User: A phenylalanine sits in a loop at this site on Blastula protease 10-like, from Hyalella azteca, and I have a 90-residue minibinder to set against it.

Target: TNLKTCKLDKDPCLNQGYMGPACKCLCPPGTKGKNCEVLKMSYEDAMLKLFWPNSTKITKPNTVVQTPGYPDAVNSELVMDIVLQAGKCERVVLTFEGFSVMERSAQGLCQSDKLAIKSKVDDASPRTFCGKEILPGQVFKSDQSLLILSYHGFNYAGVWGNNGGTTGWKALFTKERIPGCTG

Starting binder: GGGSSPADEAAVRKYSSIVRRVLSIKDEEEKFKAVFEVLIALRYESPEALKEVLKIVKEEDPELLERIFETLEAKGKTEFLSKLKKLVAQ

Expert: That phenylalanine is the target's F154, and the binder faces the site mainly with helix 2. All structures and binding outcomes here are a model's predictions, not assay measurements. Each mutant is compared with the template, the best binder so far.

User: What does K33→R/Y44→L do?

Expert: On helix 2, K33 rests against target W160, while Y44 hydrogen-bonds to target E77 and touches V79 and H152. The pair is predicted to weaken binding. No reliable pose emerges, so neither substitution can be singled out.

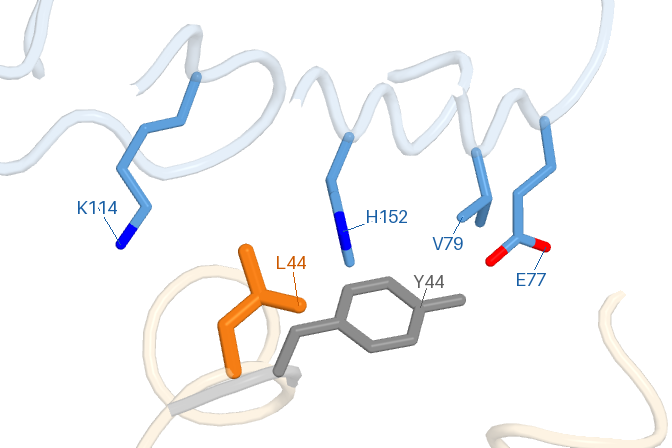
Y44→L near target E77, V79, K114 and H152, with the old side chain gray, the new one orange and target residues blue. Only one of the repeated predictions is pictured each time, with dashes for its possible hydrogen bonds; the discussion ignores those that don't recur across predictions.

User: And glutamate at both, K33→E/Y44→E?

Expert: With the same contacts at stake, predicted binding is about unchanged, and the template stays. The binder docks differently, placing E33 against target C27 and P28, and E44 against target A124.

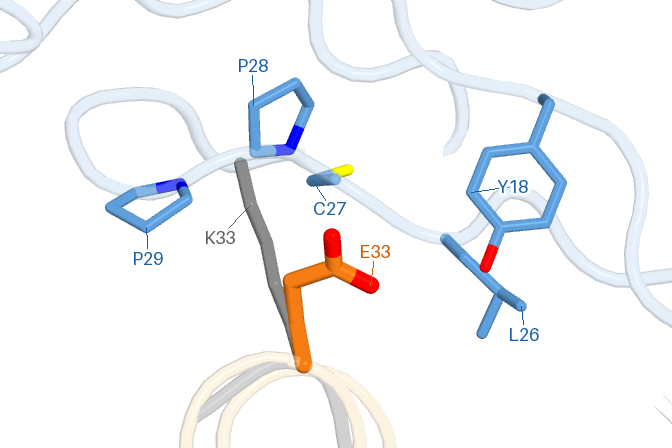
K33→E near target Y18, L26, C27, P28 and P29, with the old binder overlaid on the new pose.

User: What about F36→L/K77→F?

Expert: F36 touches target V159 and W160; loop residue K77 lies against target F154 and bonds to its backbone. This mutant is a better predicted binder and becomes the template. L36 keeps W160, while F77 spreads across target F154, N155, G158 and V159. That broader packing may help, though the substitutions are not separated.

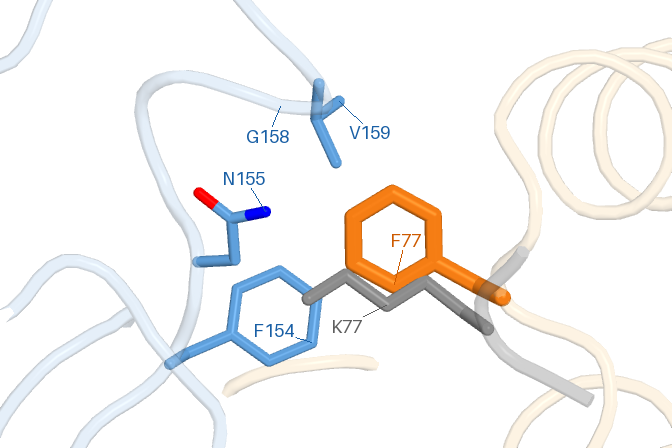
K77→F beside target F154, N155, G158 and V159.

User: How does I40→L/Y44→Q/F77→K fare?

Expert: I40, on helix 2, touches target F154, and Y44 and F77 hold the contacts already described. Together these changes are predicted to weaken binding greatly. Without a dependable pose, contacts cannot explain why.

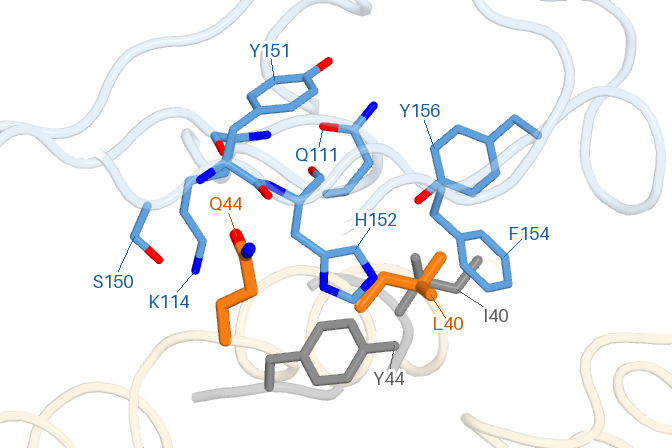
Y44→Q and I40→L near target Q111, K114, H152, F154 and Y156.

User: And E37→S/I40→Y/Y44→T?

Expert: Along helix 2, E37 meets target Q111, I40 meets F154, and Y44 bonds to E77. The result is a far poorer predicted binder with no settled placement. Tyrosine may crowd position 40, but any of the three could be responsible.

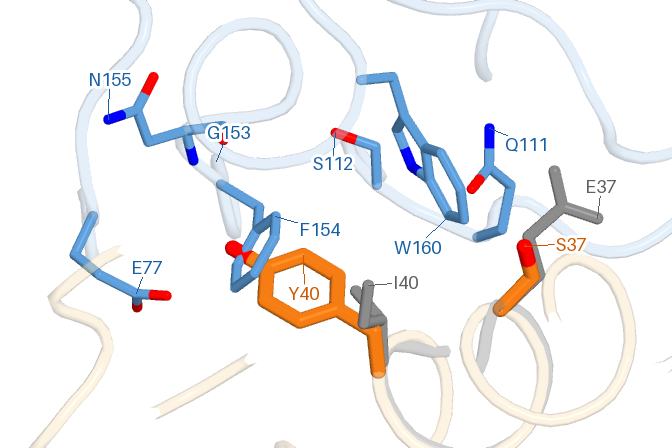
I40→Y and E37→S, overlaid on the earlier pose, near target E77, Q111, F154 and W160.

User: What happens with Y44→Q/F77→K/E79→Y?

Expert: Y44 holds target E77, V79 and H152, F77 covers the target's F154 region, and E79, on helix 5, has no lasting contact. The combination is predicted to strengthen binding and is carried forward. The pose shifts: Y79 lies against target E77 and V79, its backbone bonding to E77, while Q44 only grazes target Q111. Binder K77 bonds to the target backbone at N75, F154 and N155. Two of these substitutions fare badly alongside I40→L, so the new tyrosine plausibly compensates for the lost one.

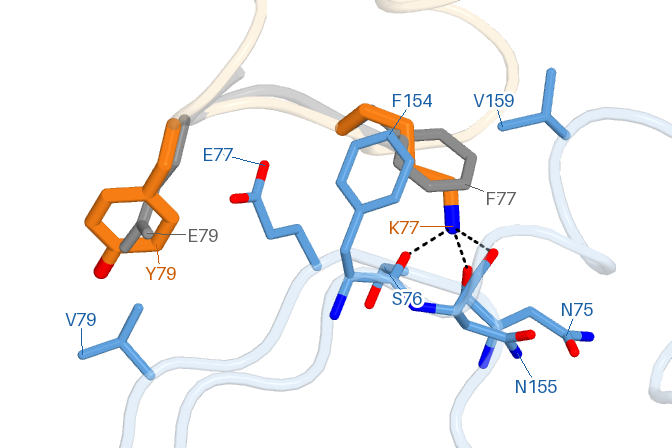
F77→K and E79→Y near target N75, E77, V79, F154 and N155, with the old binder overlaid on the new pose.

User: What about S4→L?

Expert: S4, in a loop near the binder's N-terminus, makes no persistent target contact. Predicted binding stays much the same. Leucine finds no partner either and is not kept.

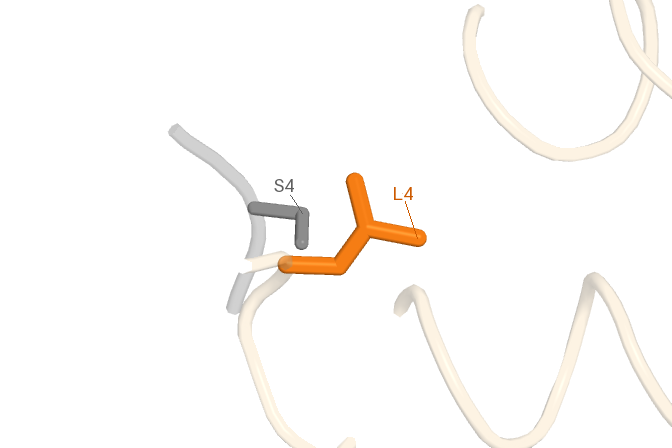
S4→L, with no target residue near enough to draw.

User: And Y79→R?

Expert: Y79 leans on target E77 and V79. Replacing it is predicted to weaken binding sharply, and the pose becomes uncertain. Although arginine could pair with glutamate, this patch seems to prefer aromatic packing.

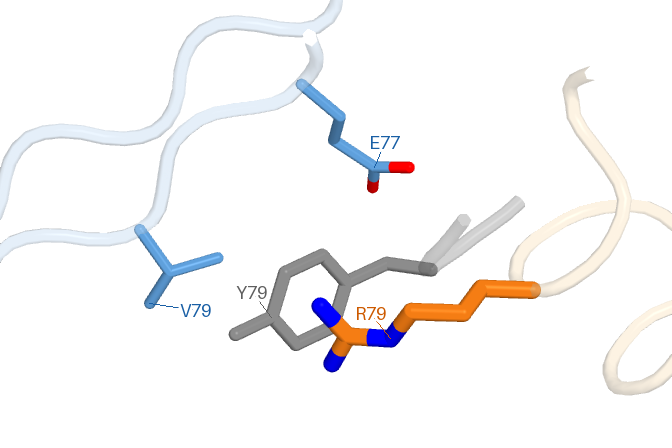
Y79→R beside target E77 and V79.

User: What does R43→W do?

Expert: From helix 2, R43 forms a salt bridge with target E77, bonds to H152 and the backbone of Q111 and S112, and touches F154. The mutant is a poorer predicted binder. Tryptophan merely brushes H152, probably because it cannot donate several hydrogen bonds as arginine does.

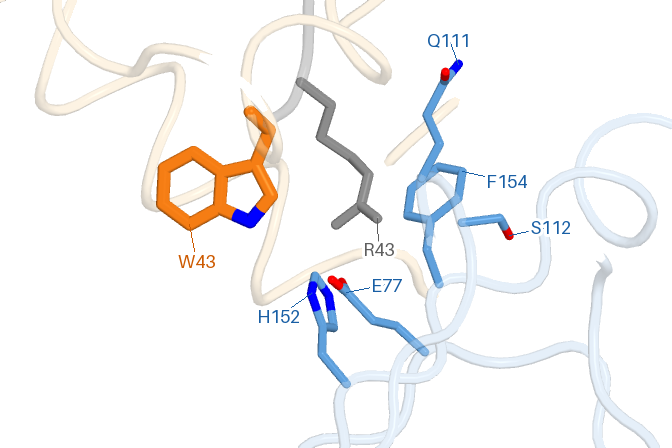
R43→W among target E77, Q111, S112, H152 and F154.

User: How about F32→M/I40→L/V88→L?

Expert: F32, on helix 2, skims target W160; I40 touches target F154, Y156 and V159; V88, on helix 5, has no regular partner. A better predicted binder results, and it becomes the template. M32 settles against W160, L40 meets target Q111, F154 and Y156, and L88 remains uninvolved. Binder Q44 also gains bonds to target K114 and the C110 backbone. Helix 2 may seat better, but no single substitution earns the credit.

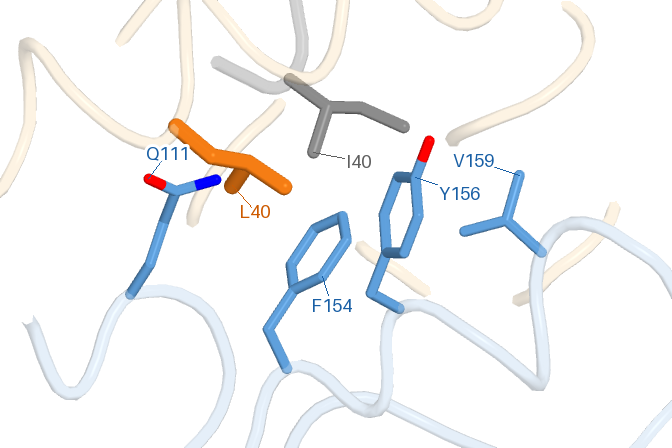
I40→L among target Q111, F154, Y156 and V159.

User: And K77→N?

Expert: Binder K77 bonds to the target backbone at N75, F154 and N155, and lies along F154 and V159. This substitution is predicted to weaken binding severely. Asparagine touches target E77, F154 and N155 but keeps only the N155 bond, and helix 2 loses packing against target Y156. The shorter side chain probably lacks the necessary reach.

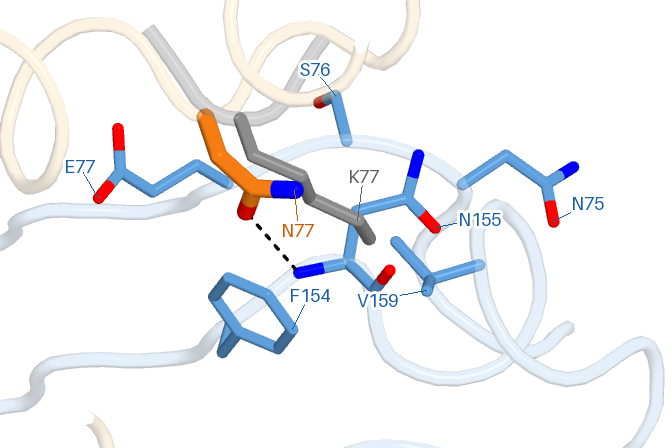
K77→N near target N75, E77, F154, N155 and V159.

User: What about L42→A?

Expert: L42 sits on helix 2 without consistently touching the target. Alanine is predicted to strengthen binding and joins the template. It has no steady contact either, but binder L36 gains target F154, and Q44 nestles against target C110 and Q111. The effect looks indirect, perhaps through a small adjustment of the helix.

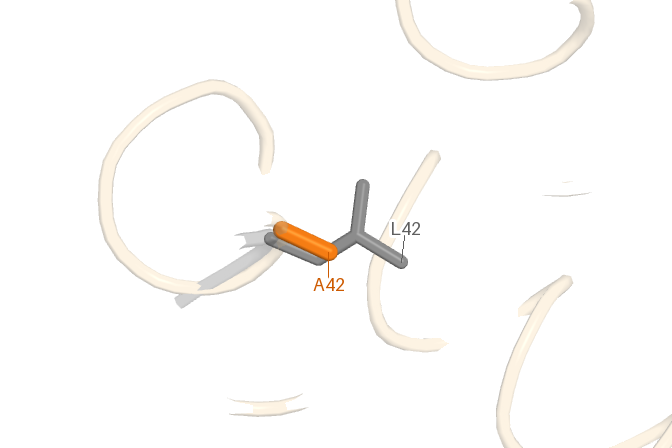
L42→A, with no target residue within drawing range.

User: How does L40→M/L72→K/F80→Y do?

Expert: These residues, from helices 2, 4 and 5, all touch target F154; L40 also meets Y156, and F80's backbone bonds to target E77. This is a much poorer predicted binder, lacking a trustworthy pose. Disturbing the nonpolar pocket around F154 is a likely cause.

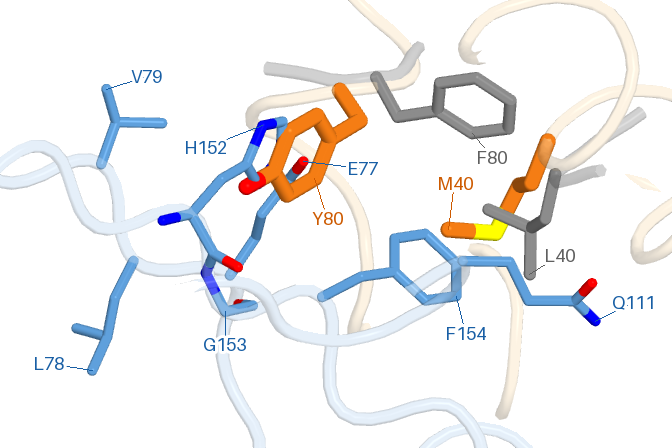
F80→Y and L40→M, overlaid on the earlier pose, near target E77, V79, Q111, H152 and F154.

User: And L40→R alone?

Expert: L40 sits against the rings of target F154 and Y156. Arginine is predicted to weaken binding drastically. No clear pose remains, presumably because burying a charge there is costly.

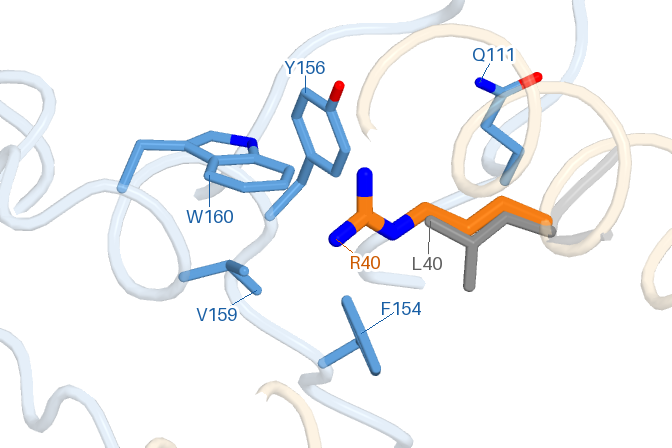
L40→R, overlaid on the earlier pose, near target Q111, F154, Y156, V159 and W160.

User: What does E37→A/R43→V do?

Expert: E37 hydrogen-bonds to target Y156, and R43 to target H152 and the Q111 backbone. The pair makes a far poorer predicted binder, with no reliable placement. Neither new side chain can form those bonds, which may explain the loss.

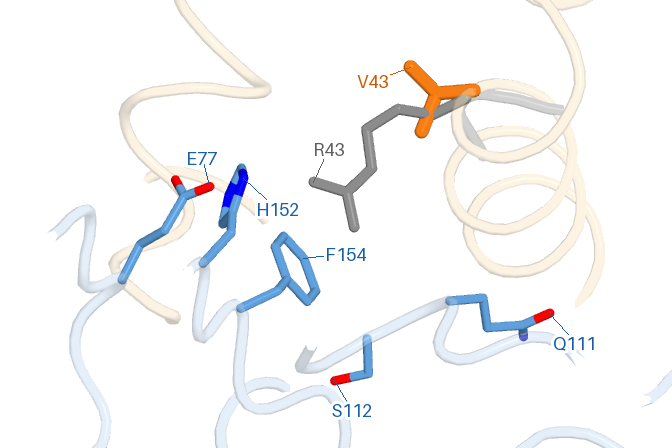
R43→V, overlaid on the earlier pose, near target E77, Q111, S112, H152 and F154.

User: Which design is best overall?

Expert: The template carrying F32→M/F36→L/I40→L/L42→A/Y44→Q/E79→Y/V88→L is a far better predicted binder than the start, with a confidently modelled interface.

Its sequence: GGGSSPADEAAVRKYSSIVRRVLSIKDEEEKMKAVLEVLLAARQESPEALKEVLKIVKEEDPELLERIFETLEAKGKTYFLSKLKKLLAQ

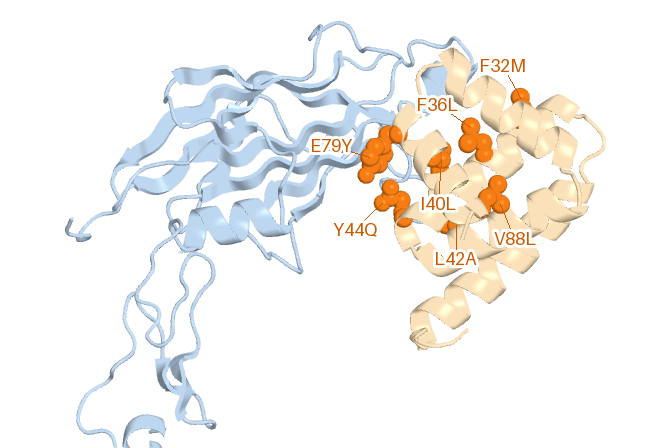
The final complex, with the target pale blue, the binder pale orange and side chains that differ from the start as orange spheres.

User: What does this target want from a binder?

Expert: The predictions favor nonpolar binder residues around target F154, Y156 and W160: methionine at 32, leucines at 36, 40 and 72, and phenylalanine at 80. Around these, they favor hydrogen bonds from binder E37, R43 and Q44, a lysine at 77 that reaches the target backbone, a tyrosine at 79 against target E77 and V79, and a small residue at 42.

They disfavor arginine at 40 or 79, tryptophan at 43 and asparagine at 77. Context matters too: binder L40, Q44 and K77 fare badly when introduced together, yet all belong to the best design, where Y79 accompanies them.